# Design review: a minibinder for a Micrococcaceae DUF4192 domain-containing protein

The target was a DUF4192 domain-containing protein from Micrococcaceae.

Target sequence: MHSIGSQTTETAILQGRKLWGNMLGSTDFPSDDDCHALVANLQFPAIRDRLIADIPGMDEPMQQILFAQTKEPPKWSRIEWAQQLLLHAYTRTSPEHAAPVLTAIGYINWWEGRGSKAHQFLQLALDTDPAYRLARLSDQMVGSGIVAGWNMNKSTAYKALPFDMP

Starting binder: MSKKLKNLSKKERKKRYREIMFDFFRKWVKEVIEDGGDLDEYEDMFDYYIEISDEEQRKKVKRSLRELKELRDRVRRR

This is the structural model for those sequences.
Amino acid sequence: MHSIGSQTTETAILQGRKLWGNMLGSTDFPSDDDCHALVANLQFPAIRDRLIADIPGMDEPMQQILFAQTKEPPKWSRIEWAQQLLLHAYTRTSPEHAAPVLTAIGYINWWEGRGSKAHQFLQLALDTDPAYRLARLSDQMVGSGIVAGWNMNKSTAYKALPFDMP
Amino acid sequence: MSKKLKNLSKKERKKRYREIMFDFFRKWVKEVIEDGGDLDEYEDMFDYYIEISDEEQRKKVKRSLRELKELRDRVRRR
């Protein structure tokens, strides 16, 4: 079968997106099998990136979502639910497979403007796999002190606490 | 926002933000290409940075895109 690798990759992305989409749309935590499948999918950068971009549920180009450049911010409750799902999956993950899910958790905390929390998860990912490139890149970016574009307008930014900080 | 960014004027902060985000974006795309991914999916973002950047930054964006295309070609020959 010609282009088997290309078609197989596209099929794997579609299957990963279907699984993740079902989890994101559910009100229940996933089974252990679904958590293992999610974590396995996150091992592959092409699937990982698409799954992170799927979190906000936006019909925008993946690149604009990943880099928080869409005009409208996400529904923050959806980001919070994704974090709970990723944390749940992490608790079912062996250490040698944990860096991608920890990186995803860290990265979406950056979307929310939680730079310190993002740093903590990205460092945990690097403790698990010091060579995990996305965690290193993301932590360097977080350390520069910039805020995701979605948090620049205080009226639409994520609100963590009413009296402390946006 | 770090203390370094807060000491800059509003115009200077926007410029620095754009530079940092482009550098992060470029490095992300480099990883994608090194893993055999498709640079074409990201070209619209390079066009965006070309449009919003001043002349100095625009030259850097164009050079980066050229270098990533060369990297893509090298990876595909492996």
């Amino acid at each position: 079968m010609h282009s088997i690798g290309s078609q197989t990759t596209e099929t794997a992305i579609l299957q990963g997106r279907k699984l993740w989409g079902n989890m994101l749309g559910s009100t229940d935590f996933p089974s252990d099998d679904d958590c293992h499948a999610l974590v396995a999918n996150l091992q592959f950068p092409a699937i990982r990136d698409r799954l992170i971009a799927d979190i906000p549920g936006m019909d925008e180009p993946m690149q604009q979502i990943l880099f928080a450049q869409t005009k409208e911010p996400p529904k923050w409750s959806r980001i919070e639910w994704a974090q709970q799902l990723l944390l749940h999956a992490y608790t079912r993950t062996s250490p040698e497979h944990a860096a991608p899910v920890l990186t995803a958790i860290g990265y979406i905390n950056w979307w929310e403007g939680r730079g310190s929390k993002a740093h903590q998860f990205l460092q945990l990912a690097l403790d698990t796999d010091p060579a995990y490139r996305l965690a290193r890149l993301s932590d360097q970016m977080v350390g520069s002190g910039i805020v995701a574009g979605w948090n620049m307008n205080k009226s639409t930014a994520y609100k963590a606490l009413p009296f402390d900080m946006p | 926002m770090s203390k370094k960014l807060k000491n800059l004027s509003k115009k200077e902060r926007k410029k620095r933000y754009r530079e940092i985000m482009f550098d992060f974006f470029r490095k992300w795309v480099k990883e994608v290409i090194e893993d055999g991914g498709d640079l074409d999916e990201y070209e619209d973002m390079f066009d965006y940075y070309i449009e919003i950047s001043d002349e100095e930054q625009r030259k850097k964006v164009k050079r980066s895109l050229r270098e990533l295309k060369e990297l893509r070609d090298r990876v595909r020959r492996r």

All structures and binding outcomes described here were predicted by computation, and none was measured.

## Helix 2 along target Arg133, Phe67 and Ile146

The first variant made the binder mutations E31Y and D35Q in helix 2. Glu31 had formed a salt bridge with target Arg48 and rested on Arg133, while Asp35 lay against target Pro45. Once the pair was introduced, the predicted interaction weakened sharply, and the starting design remained the running best. Tyr31 and Gln35 kept the packing, but the salt bridge went, as did more distant contacts with target Ser144 and Gln63. Larger side chains at this edge may have shifted the binder.

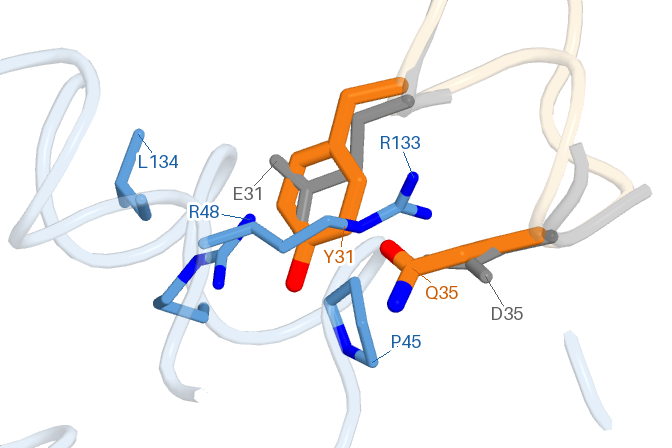
E31Y and D35Q near target Pro45, Arg48 and Arg133, with old side chains in gray, new ones in orange and target residues in blue. The close-ups each come from a single predicted structure, whose polar contacts are dashed; the discussion ignores those that don't recur across predictions.

The second variant combined F24I, K27R, V32I and D35E. Phe24 had nestled among target Phe67, Tyr107, Leu137, Ser138 and Met141. Binder Lys27 and Asp35 met target Leu137 and Pro45, respectively, and Val32 grazed target Asp49. After these mutations, the binder was predicted to hold on far more loosely than the running best. No reliable pose emerged, though isoleucine plausibly could not fill the space left by the ring.

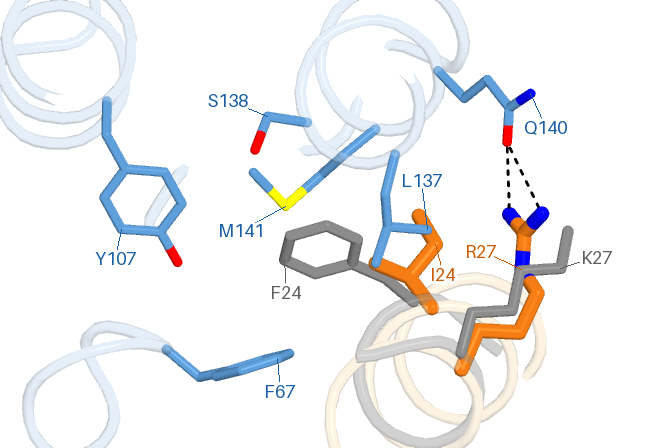
F24I and K27R beside target Phe67, Tyr107, Leu137 and Met141.

Y17W, F24L, E31D and Y42L came next, again replacing the Phe24 ring and the Glu31 salt bridge. Tyr17 had lain on target Ile146 and Met152 and hydrogen-bonded to the backbone of Val147 and Gly149; binder Tyr42 touched target Gln63. Judged against the running best, the set conferred greatly diminished predicted binding. The binder could not be placed with confidence, and losing the ring at 24 was only one possible cause.

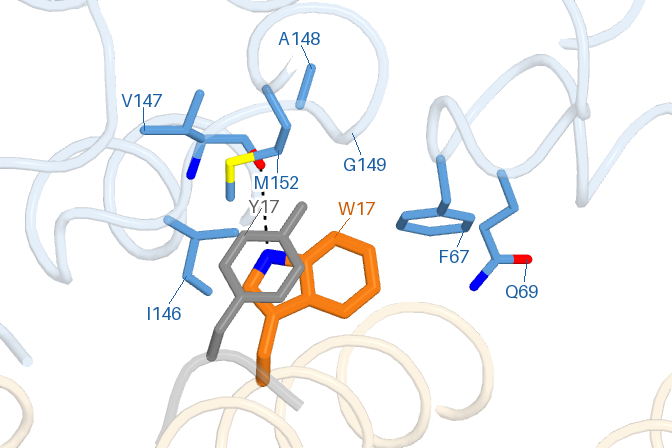
Y17W beside target Ile146, Val147, Gly149 and Met152.

Another variant joined L5S and Y49F to E31Q and D35E, at the positions facing target Arg48 and Pro45. Leu5, in helix 1, had leaned on target Ile146, and Tyr49 skimmed target Gln69. With these in place, the modelled interaction weakened greatly. Ser5 and Phe49 made no lasting contact. Gln31 traded the salt bridge for packing and a backbone hydrogen bond at target Leu134, and binder Glu41 lost its backbone bond to target Gln63. New contacts from binder Tyr42 to target Asp49 and Met62 apparently did not compensate.

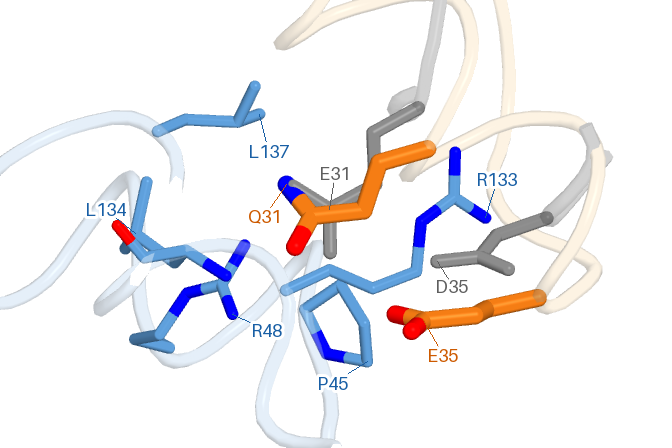
E31Q and D35E near target Pro45, Arg48, Arg133 and Leu134.

Y17F, I20K, E31D and E41N were tried together. Ile20 had sat against target Ser144 and Ile146, sharing the latter with binder Tyr17, while the two glutamates bonded to target Arg48 and Gln63. Afterwards, the binder was expected to grip much more loosely than the running best. The pose was uncertain. Removing the tyrosine hydroxyl and putting a charge beside a hydrophobic patch could each have contributed.

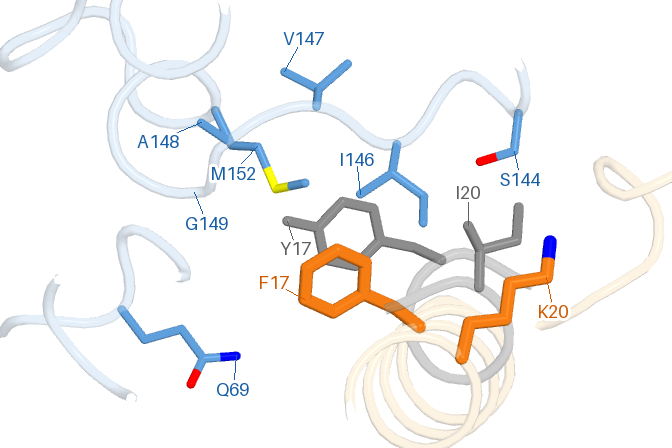
Y17F and I20K near target Ser144, Ile146 and Met152.

The sixth variant carried L5S, I20H, K27V and E31Q. Leu5 and Ile20 had both covered target Ile146, while Lys27 and Glu31 reached target Leu137 and Arg48. Relative to the running best, these mutations conferred much poorer computed binding. No dependable structure resulted, but polar replacements may have left target Ile146 poorly covered.

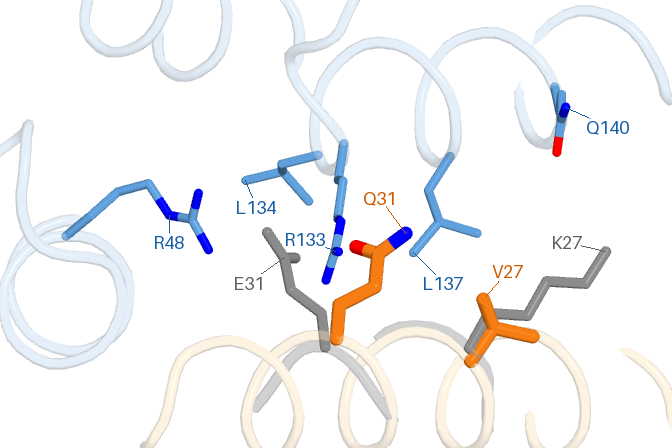
E31Q and K27V beside target Arg48, Arg133 and Leu137.

Y17N, I20V, D35W and M45V altered partners of target Ile146 and Pro45 along with binder Met45, which had stretched from helix 3 across target Gln63, Phe67 and Gln69. Once they were introduced, the predicted interaction became far weaker. Asn17 and Val20 retained only target Ile146, and Val45 only target Gln63. Trp35 stayed on target Pro45, and binder Met21 gained target Met141. The shorter side chains probably covered too little surface, although none was tested alone.

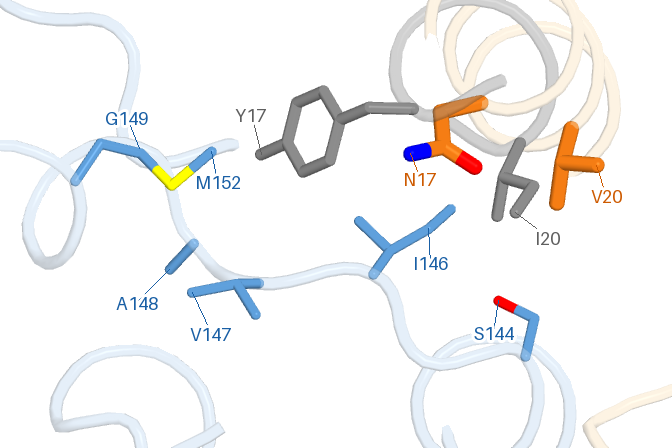
Y17N and I20V near target Ser144, Ile146 and Met152.

## Helix 3 and the edge at target Arg133

The eighth variant comprised K27E, V32I, M45I and V61I. Lys27 had lain along target Leu137, Val32 near target Asp49, and Met45 across target Gln63, Phe67 and Gln69; binder Val61 had no steady partner. After these mutations, the modelled hold was far looser than that of the running best. Glu27 kept its packing and added a salt bridge to target Arg133, but Ile45 reached only target Gln63. As with valine, a side chain branched near the backbone seemed to lack methionine's reach.

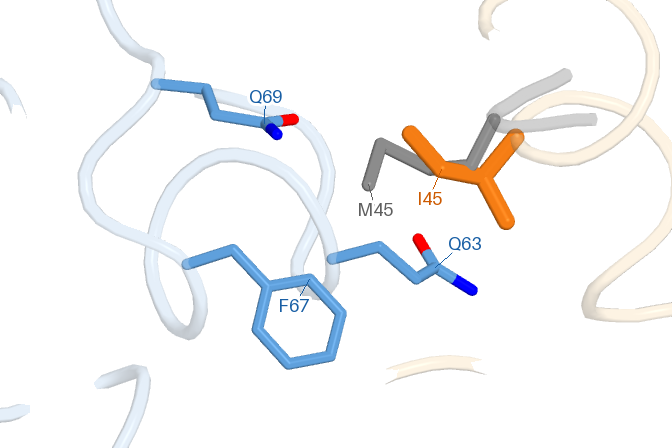
M45I beside target Gln63, Phe67 and Gln69.

E34Q and E41H removed two acidic groups. Glu34 had formed a salt bridge with target Arg133, and Glu41 a backbone hydrogen bond with target Gln63. Judged against the running best, the pair conferred sharply reduced predicted binding. Both new residues only brushed the target. Binder Glu31 switched from target Arg48 to Arg136, and binder Met45 left target Phe67, suggesting that the disturbance spread beyond the lost bonds.

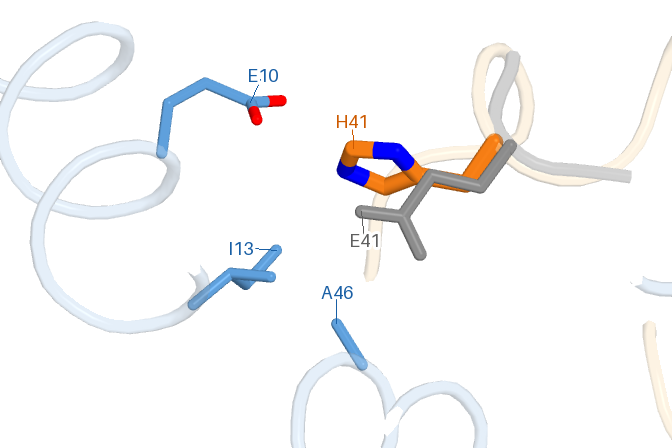
E41H near target Glu10, Ile13 and Ala46, with the old binder laid onto the new pose.

## The aromatic face of helix 2

L5T, I20L, F25V and W28V changed two partners of target Ile146 and two rings. Phe25 had touched target Phe67, while Trp28 hydrogen-bonded to target Asp49 amid Leu66, Phe67, Tyr107 and Leu134. With this set introduced, the computed interaction weakened severely. No trustworthy pose was found. Valines would probably leave a gap around target Phe67, and they lack tryptophan's side-chain hydrogen-bond donor.

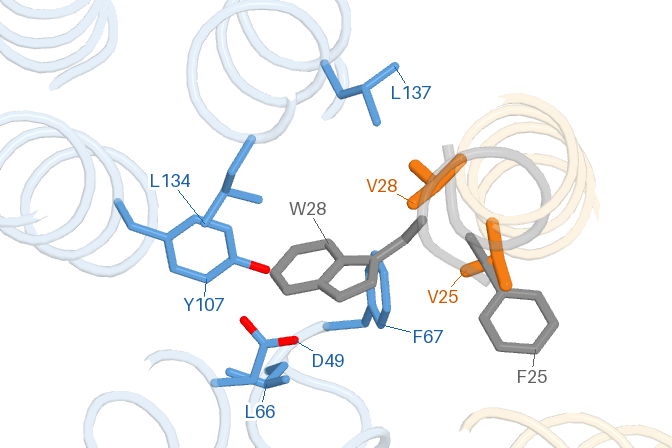
W28V and F25V among target Asp49, Leu66, Phe67 and Tyr107.

W28K and E31D replaced the same enclosed tryptophan and the glutamate paired with target Arg48. After both, the binder was predicted to hold on much more loosely than the running best. Its placement was unresolved. Lysine could in principle pair with target Asp49, but it would likely be a poor substitute for a broad ring among hydrophobic neighbours.

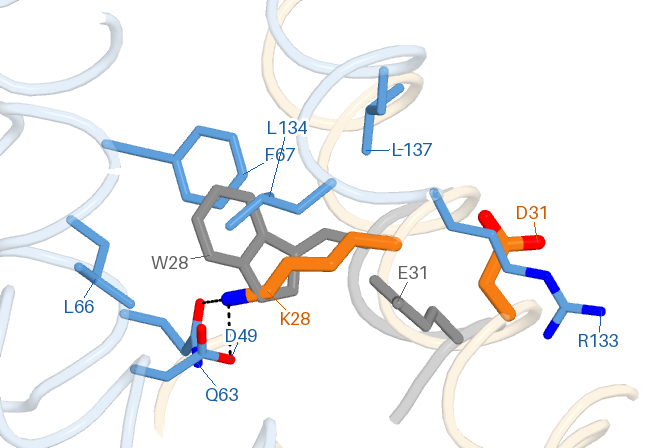
W28K and E31D near target Asp49, Phe67, Arg133 and Leu134.

The twelfth variant made Y17W, E31A, D35N and Y42F, at positions whose target partners had included Ile146, Arg48, Pro45 and Gln63, respectively. Compared with the running best, it showed greatly diminished predicted binding. Several polar groups changed at once, and without a credible pose the contacts could not explain the result.

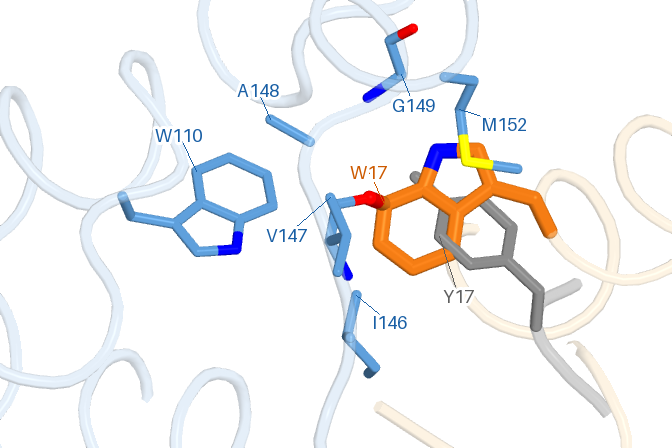
Y17W near target Trp110, Ile146 and Met152.

I20A, F24I, K27F and M45K followed. Ile20 had met target Ile146, Lys27 had met target Leu137, and Phe24 and Met45 shared target Phe67. Once these were introduced, the expected interaction weakened greatly. The geometry was uncertain, but smaller side chains at 20 and 24 and a charge at 45 could all have eroded hydrophobic packing.

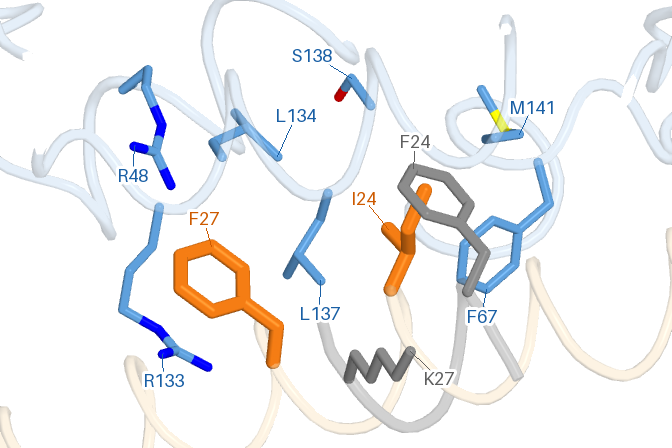
F24I and K27F beside target Phe67, Leu137 and Met141.

## From target Trp110 to the Pro45 edge

M21A was paired with E41S. Met21 had rested on target Trp110 and Ile146, while Glu41 made its backbone bond to target Gln63. After these mutations, the predicted grip was far looser than that of the running best. No firm pose was obtained. Because a backbone bond does not require a particular side chain, lost bulk at 21 seemed the likelier cause.

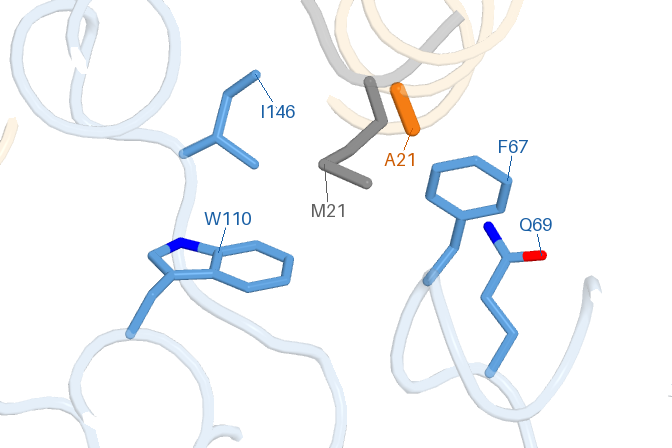
M21A near target Phe67, Trp110 and Ile146.

The next variant carried L5I, F24Q, V32I and M45S. Leu5 had touched target Ile146, Val32 had grazed target Asp49, and Phe24 and Met45 both met target Phe67. Judged against the running best, the set conferred much weaker modelled binding. The complex could not be reliably modelled, though polar glutamine probably suited the largely hydrophobic pocket around position 24 poorly.

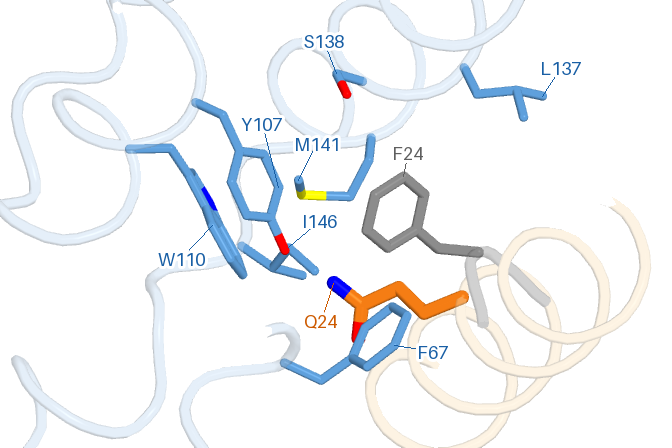
F24Q among target Phe67, Tyr107, Leu137 and Met141, with the variant laid onto the earlier design's pose.

I20L and M21G changed neighbours that had together covered target Trp110, Ser144 and Ile146. Once both were introduced, the predicted interaction weakened steeply. Leu20 kept only target Ile146, which Gly21 scarcely reached, and binder Glu41 and Tyr42 let go of target Gln63. Glycine likely left a hollow beside target Trp110 and may also have loosened the helix.

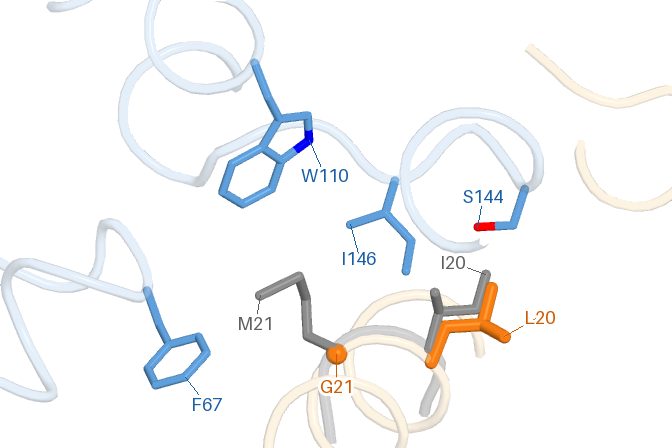
M21G and I20L beside target Trp110, Ser144 and Ile146.

M21F and V32T replaced the methionine on target Trp110 and Ile146 and the valine that skimmed target Asp49. After these mutations, the binder was predicted to hold on more tightly than the running best, and both were carried forward. Phe21 kept methionine's partners and added target Phe67 and Met141. Thr32 lay against target Ala46 and Asp49, hydrogen-bonding to the latter. Binder Asp35 gained a bond to the backbone of target Ala46, while binder Tyr17 lost target Val147 and Met152. The ring plausibly filled the hydrophobic site more fully, and threonine offered a carboxylate the hydroxyl that valine and isoleucine lack. Neither mutation could be credited alone.

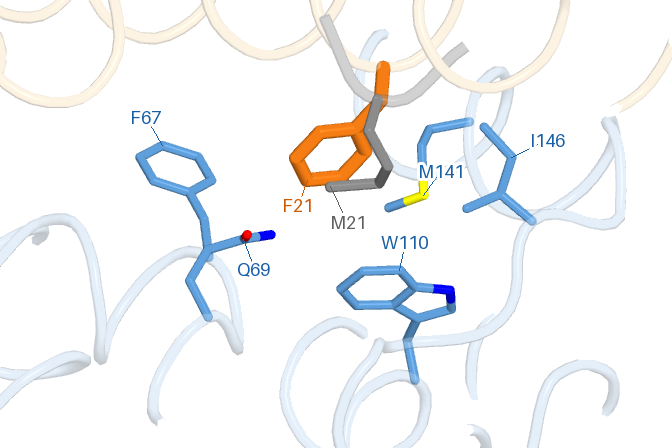
M21F among target Phe67, Trp110, Met141 and Ile146.

Y17K, E31L, D35G and D44E were made on this new running best. There, Tyr17 had touched target Gly145 and Ile146, and Glu31 had bridged to target Arg48 while lying on Pro45 and Arg133. Binder Asp35 met target Phe44, Pro45 and Ala46, and binder Asp44 hydrogen-bonded to target Gln63. Judged against the running best, the set conferred improved predicted binding, and all four were kept.

Lys17 stayed on target Ile146, Leu31 settled against target Arg133 and Leu134, and Gly35 hardly met target Pro45. Glu44 added a backbone bond to target Gln63, and binder Glu41 regained its own. Binder Thr32 moved its packing to target Pro45 and gained a hydrogen bond to target Arg48. Less bulk at 35 and a nonpolar residue at 31 may have let the helix seat better, though the individual effects were not separated. In this setting, neither Tyr17 nor the Glu31 salt bridge was essential.

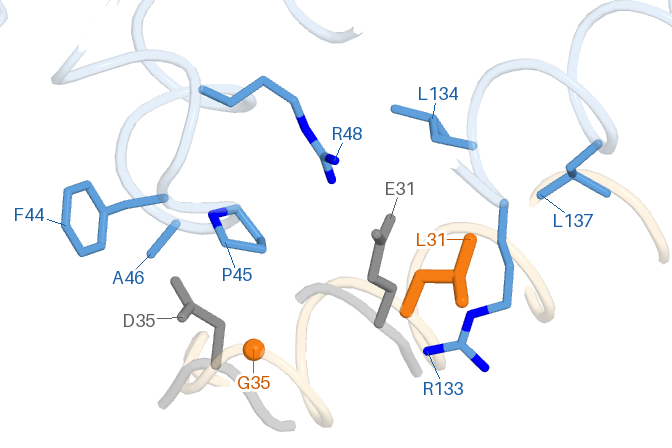
E31L and D35G near target Pro45, Arg48, Arg133 and Leu134.

## The whole interface

The best design overall carried Y17K, M21F, E31L, V32T, D35G and D44E, and was predicted to bind far better than the start.

Final binder: MSKKLKNLSKKERKKRKREIFFDFFRKWVKLTIEGGGDLDEYEEMFDYYIEISDEEQRKKVKRSLRELKELRDRVRRR

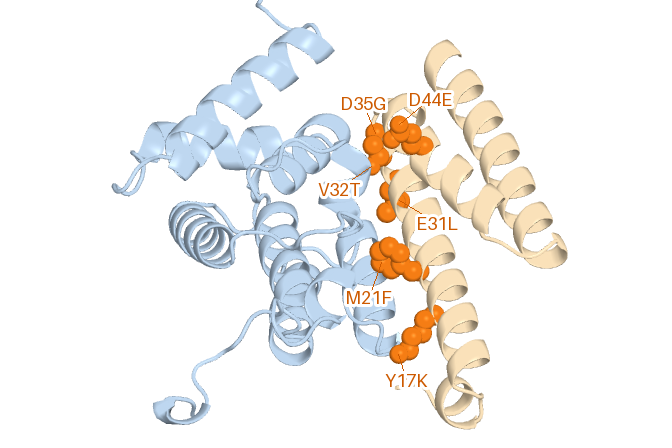
The final complex, with the target in pale blue, the binder in pale orange and side chains that differ from the start as orange spheres.

The predictions favored an aromatic face on binder helix 2, with Phe21, Phe24, Phe25 and Trp28 gathered around target Phe67 and binder Ile20 covering target Ile146. Beside this core they favored neutral hydrogen-bond donors, as binder Trp28, Thr32 and Tyr42 all bonded to target Asp49. On helix 3, a long, unbranched Met45 reached target Phe67 and Gln69, and joined binder Glu41 and Glu44 in bonding to target Gln63. At the edge, an acidic Glu34 paired with target Arg133.

Binder positions 17, 31 and 35 accepted lysine, leucine and glycine together, although other replacements there had appeared in much weaker predicted binders made from the starting design. The predictions disfavored variants that shrank position 21, removed the rings at 24, 25 or 28, put polar residues at 20, or made 45 short, branched or charged. Since every variant carried several mutations, these preferences were inferred from combinations. The most consistent was to keep the hydrophobic core filled, because added polar bonds did not rescue predicted binding where that packing was lost.